The starting design was a 93-residue minibinder that lay across the helices and strands of its target, a DUF551 domain-containing protein from Bacteroides.

Target sequence: MKQQTLEEAAKEFARSVINSFRNSGVPSSISDIKEMISLGFKNGAEWQANQSPWISVEQAFPPLGVNVIHTNINTGYFYCGQVNNVSTVALGWTPLGEVIVTHYMMIPPLTFDEILEANKDVLERIKEKEVRHG

Starting binder: SSAIVRIQRRLYEALARSRSAAERERVYRSAERGLARLGFGIRLSWPDDEPDPSFVVRPVPGAGSASSEDARELAVILLQVMRAADRERRRRQ

The binder's third helix supplied much of the interface, setting Val76 against target Trp54 and Met105, Leu79 against target Ile69, and Asp70 and Glu73 against target Arg125. Its first helix gathered around target Phe112, and its second strand ran beside target Tyr77 and Phe78. All structures and outcomes here are computed predictions, untested by experiment.

Each candidate was built on the best design so far, called the parent. Let's talk about glutamine in place of Ile4, arginine in place of Gln80 and glutamine in place of Arg87. They were predicted to hurt binding badly. The original residues had touched target Ile126, Ile115 and Pro109, respectively. The candidate could not be placed reliably on the target, so the cause stayed unclear.

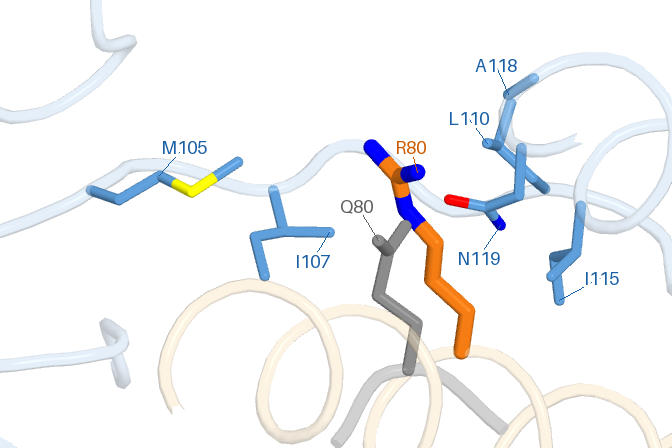
Arginine (orange) in place of binder Gln80 (gray), with target residues including Ile107, Leu110 and Ile115 in blue. These views use one predicted model apiece and draw its polar contacts as dashes; only those that persist from model to model count as bonds in the text.

With arginine in place of Gln8, isoleucine in place of Asp70 and leucine in place of Val76, predicted binding came out far weaker. In the parent, Gln8 had met target Phe112, Asp70 had paired with target Arg125 and Lys129, and Val76 had rested on hydrophobic side chains. No trustworthy complex emerged to show which change mattered.

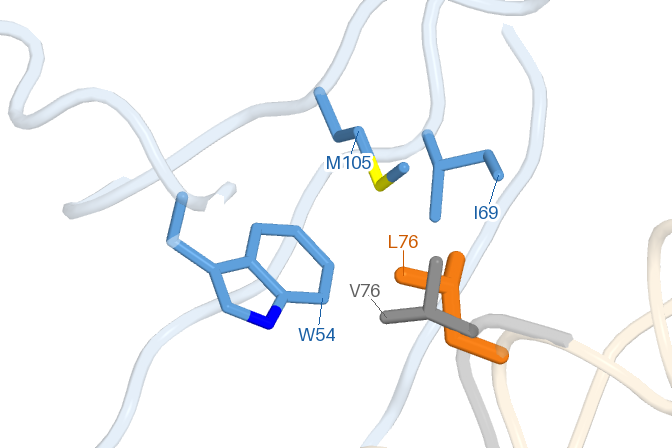
Leucine in place of binder Val76, near target Trp54, Ile69 and Met105.

Histidine in place of Asp52 and arginine in place of Glu73 were likely neutral for binding, and the parent stayed. His52 hydrogen-bonded to the backbone of target Cys80. Arg73 found a salt bridge with target Asp121 but brought positive charge near target Arg125, so gains and costs may have cancelled.

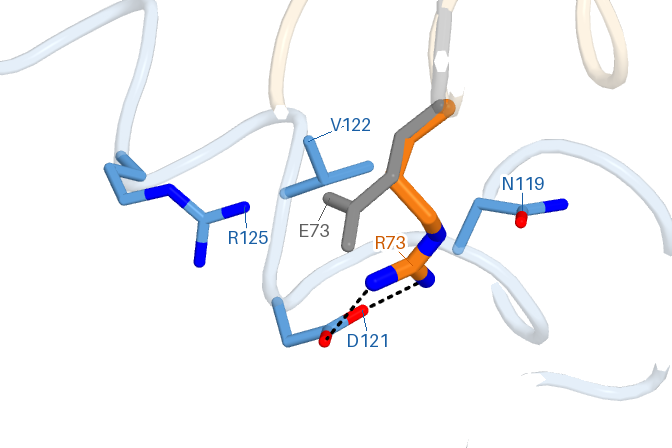
Arginine in place of binder Glu73, near target Asp121, Val122 and Arg125.

Consider glutamine in place of Ser2, leucine in place of Val76 and phenylalanine in place of Leu79. They hurt modelled binding severely. Gln2 let go of target Lys127, Leu76 shifted from target Trp54 and Met105 to Ile69 and Phe78, and Phe79 reached target Cys80 and Ile107. Both candidates carrying Leu76 had fared poorly, hinting that this site preferred the smaller valine.

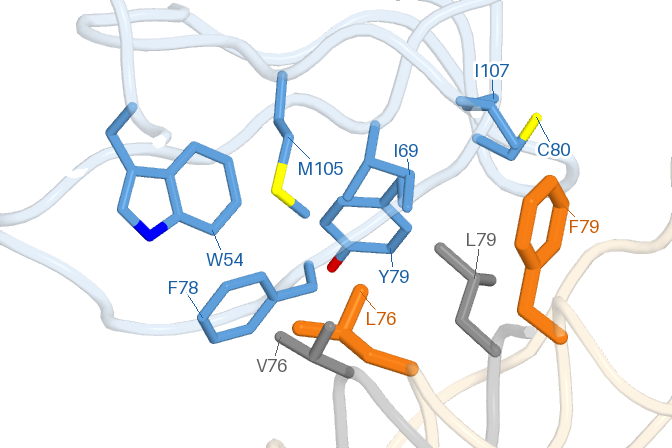
Leucine and phenylalanine in place of binder Val76 and Leu79, near target Trp54, Ile69, Phe78 and Cys80.

With glutamine in place of Tyr28 and alanine in place of Pro53, computed binding came out stronger, and this candidate became the parent. Position 28 had no stable target contact, and position 53 only grazed target Cys80, before and after. Elsewhere, binder Val5 gained target Leu116, and binder Arg83 hydrogen-bonded to the backbone of target Ile107 and Pro108. Any benefit was probably indirect, perhaps from freeing a loop of proline's rigidity.

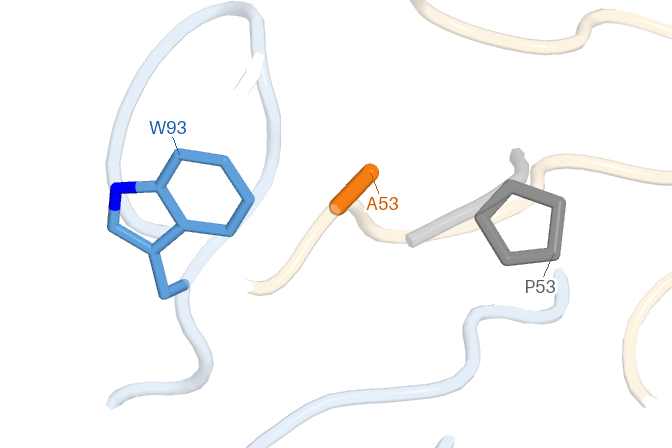
Alanine in place of binder Pro53, near target Trp93, with the earlier binder superimposed on the new pose.

Tryptophan in place of Arg9, methionine in place of Tyr12 and tryptophan in place of Val57 were likely detrimental to binding. Positions 9 and 12 still touched target Phe112, but Trp57 lost valine's backbone hydrogen bond to target Phe78. Valine suits strands well, and the bulky indole may have disturbed the pairing.

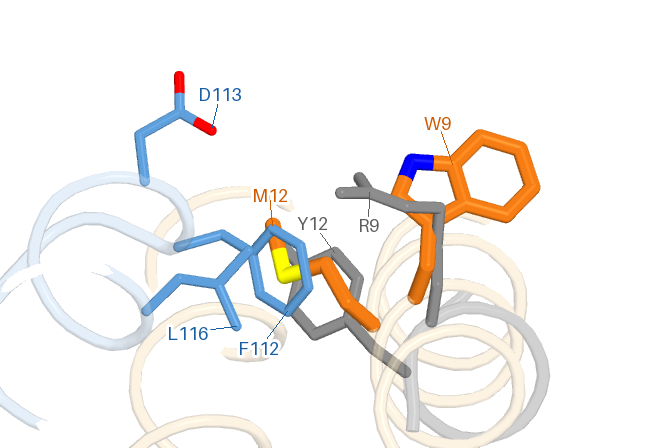
Tryptophan and methionine in place of binder Arg9 and Tyr12, near target Phe112, Asp113 and Leu116.

Let's talk about tyrosine in place of both Asp52 and Val56, with glutamate in place of Val76. They were predicted to hurt binding greatly. Tyr52 hydrogen-bonded to target Asn67, and Tyr56 stayed on target Tyr79. Glu76 hydrogen-bonded to target Trp54 but left Met105. Placing a charge among hydrophobic groups plausibly cost more than that bond repaid.

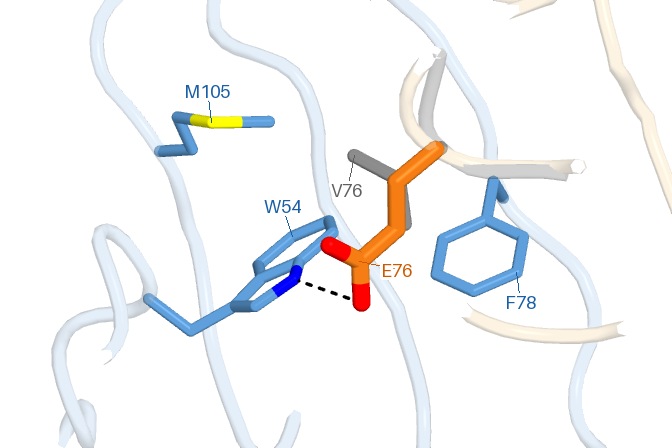
Glutamate in place of binder Val76, near target Trp54, Phe78 and Met105.

With tryptophan in place of Val5 and methionine in place of both Val81 and Ala84, modelled binding came out weaker. Trp5 extended from target Leu116 to Leu123, Met81 kept target Phe112 but lost Ile115, and Met84 hardly engaged. Three larger side chains may have crowded this helical surface.

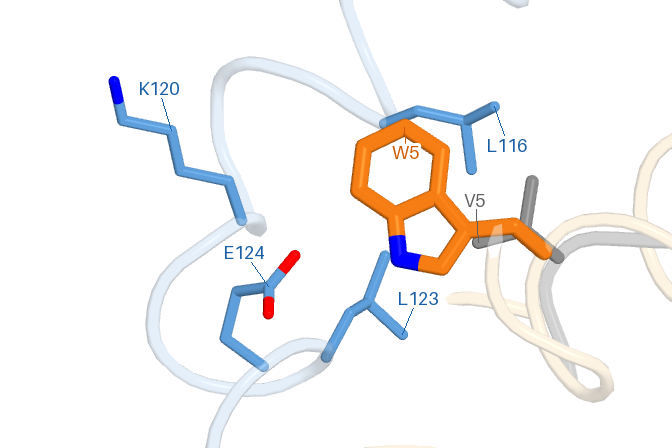
Tryptophan in place of binder Val5, near target Leu116, Lys120 and Leu123.

Aspartate in place of Glu50, serine in place of Arg58 and methionine in place of Arg87 were expected to leave binding about unchanged, and were not kept. Ser58 still lay against target Tyr77, while Asp50 left target Trp93 and Met87 left target Pro109. Those two contacts therefore seemed dispensable.

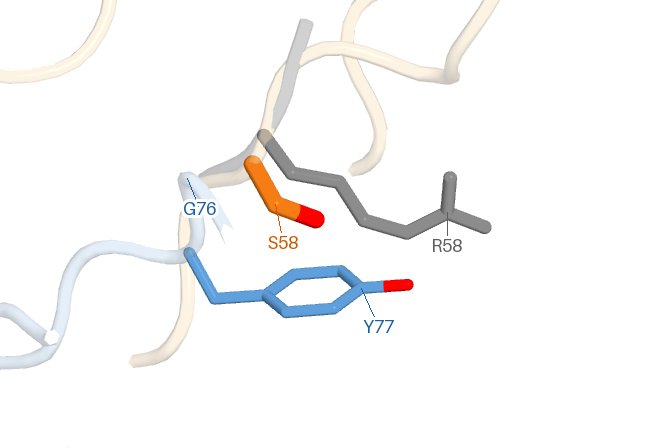
Serine in place of binder Arg58, near target Gly76 and Tyr77.

Take leucine in place of Phe55 and histidine in place of Arg87. They made no clear difference to predicted binding, so the parent stood. Leu55 preserved the backbone hydrogen bond with target Cys80 and also nestled against it, apparently an adequate substitute for the ring. His87 gave up target Pro109.

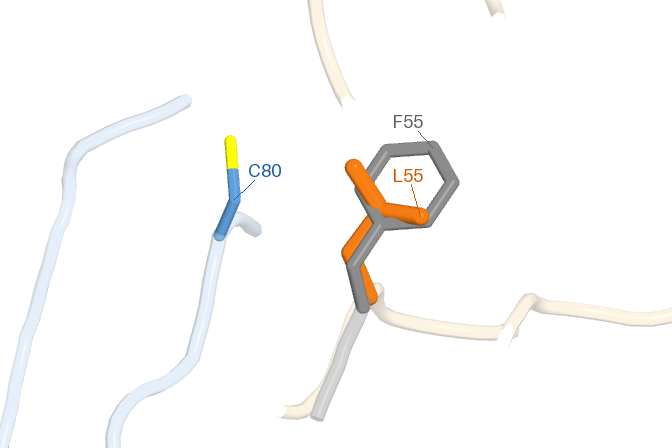
Leucine in place of binder Phe55, beside target Cys80.

With alanine in place of both Val5 and Pro51, and lysine in place of Arg83, computed binding about equalled that of the parent, which was retained. Ala5 lost target Leu116, and position 51 remained out of contact. Lys83 touched target Cys80 but lacked arginine's hydrogen bonds to target Ile107 and Pro108, suggesting that these were not essential.

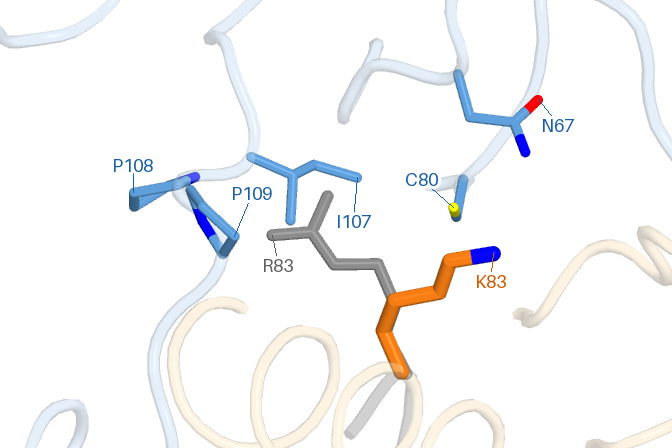
Lysine in place of binder Arg83, near target Cys80, Ile107 and Pro108.

Leucine in place of both Glu50 and Pro59, with isoleucine in place of Asp70, was likely beneficial for binding, and all three mutations were carried forward. Position 50 moved from target Trp93 to Pro95. Ile70 traded a salt bridge with target Lys129 for packing against target Arg125 and Ile126. Leu59 kept target Phe78 and added a backbone hydrogen bond with target Gly76. Proline lacks a backbone NH, so its replacement may have extended the strand pairing, though that effect was not isolated.

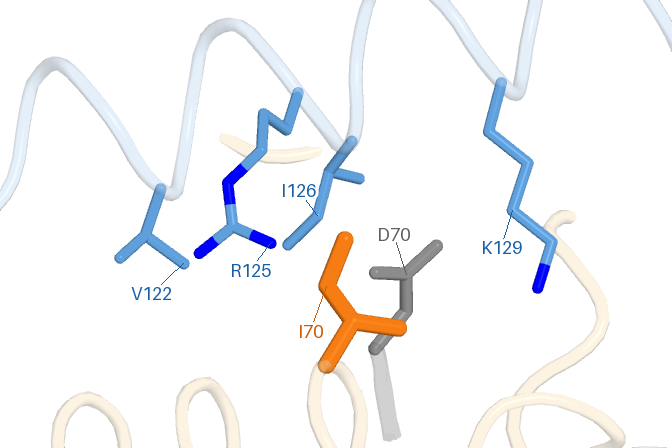
Isoleucine in place of binder Asp70, near target Arg125, Ile126 and Lys129.

Let's talk about threonine in place of Ser45, tyrosine in place of Asp52 and aspartate in place of Ile70. They helped predicted binding, giving a new parent. Position 45 stayed off the interface. Tyr52 laid its ring against target Trp93, whereas aspartate had only brushed target Gln82, and Asp70 recovered salt bridges with target Arg125 and Lys129. Both directions of the swap at position 70 had now accompanied gains, leaving its own contribution uncertain.

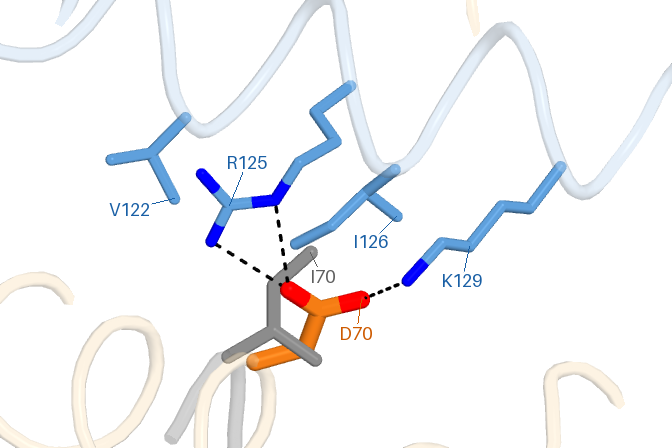
Aspartate in place of binder Ile70, near target Arg125, Ile126 and Lys129.

With aspartate in place of Ser2 and methionine in place of both Ser54 and Val57, modelled binding came out much weaker. Met57 kept the backbone pairing with target Phe78. Met54 spread over target Trp93, Thr94 and Pro95 but lacked serine's hydrogen bond to that backbone. Asp2 nearly left target Lys127, and binder Ala3 and Ile4 lost hydrogen bonds to target Glu130. Either loss of polar anchoring could have mattered.

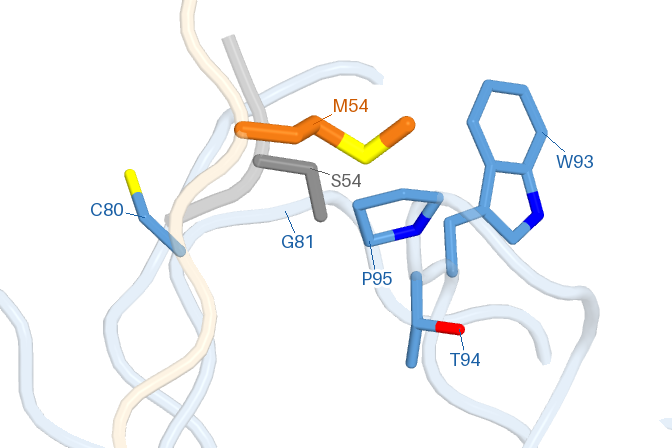
Methionine in place of binder Ser54, near target Trp93, Thr94 and Pro95.

Glutamate in place of Leu38, with alanine in place of both Arg58 and Leu59, was likely very detrimental to binding. Glu38 put negative charge beside target Glu130, where leucine had packed. Ala58 still met target Tyr77, but Ala59 lost target Gly76 and Phe78. Repulsion and a loosened strand end were both plausible causes.

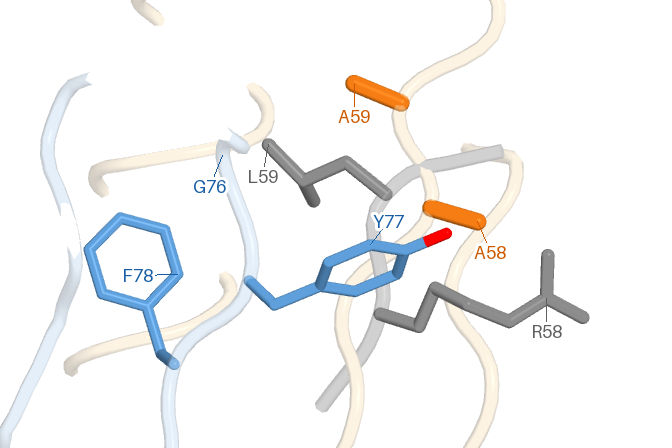
Alanine in place of both binder Arg58 and Leu59, near target Gly76, Tyr77 and Phe78.

Consider phenylalanine in place of Tyr12 and serine in place of Ala75. They were predicted to hurt binding sharply. One removed a hydroxyl and the other added one, yet they kept their respective target partners, Phe112 and Phe78. Binder Ile4, Leu38 and Ser54 lost contacts elsewhere, but the local contacts did not explain so large a drop.

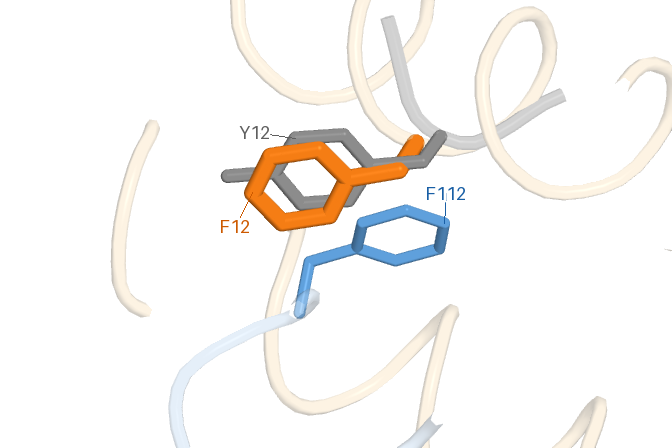
Phenylalanine in place of binder Tyr12, beside target Phe112.

With valine in place of both Phe55 and Leu79, computed binding came out weaker than for the parent. Val55 lost the backbone hydrogen bond with target Cys80, and Val79 no longer reached target Tyr79. Valine may have been too short at one or both sites.

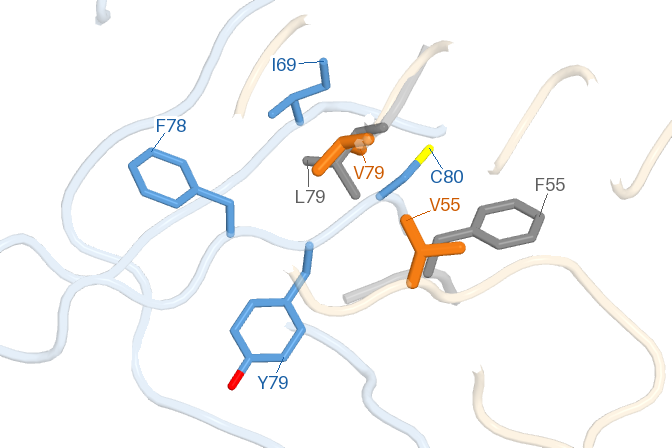
Valine in place of both binder Phe55 and Leu79, near target Ile69, Phe78, Tyr79 and Cys80.

The best design overall was thus the parent carrying Gln28, Thr45, Leu50, Tyr52, Ala53 and Leu59, with Asp70 restored. It was predicted to bind far better than the start, with a confidently modelled interface.

Final binder: SSAIVRIQRRLYEALARSRSAAERERVQRSAERGLARLGFGIRLTWPDDLPYASFVVRLVPGAGSASSEDARELAVILLQVMRAADRERRRRQ

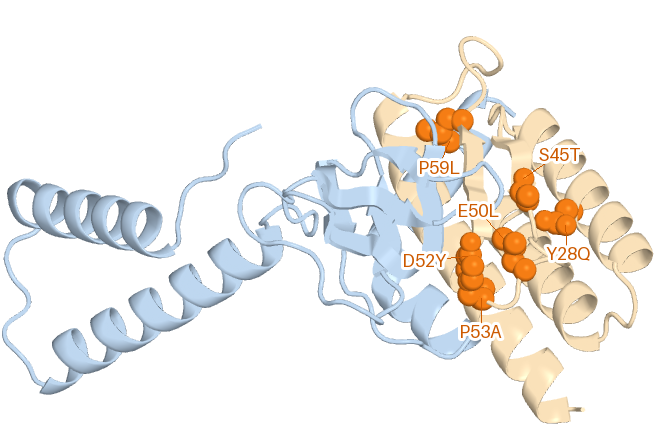
The final complex, with the target pale blue, the binder pale orange and side chains that differ from the start as orange spheres.

Overall, the predictions favored a binder strand whose positions 55, 57 and 59 paired with the backbone of target Cys80, Phe78 and Gly76, using phenylalanine or leucine at 55, valine at 57 and leucine at 59. In the preceding loop, they favored Leu50 and Tyr52 against target Pro95 and Trp93, with a small hydrogen-bonding serine at 54. The preferred third helix offered compact, nonpolar Ala75 and Val76, a mid-sized Leu79, and acidic residues facing target Arg125 and Lys129, although those charges were negotiable. Near the binder's N-terminus, Ile4 rested on target Leu123 and Ile126, and Tyr12 on target Phe112.

Binder positions 58, 83 and 87 appeared tolerant. The predictions argued against charge or extra bulk at 76, an acid at 38, tryptophan at 57, shortening at 55, 59 or 79, and added bulk along the target's helices. Because mutations always came in groups, each of these preferences remained an inference.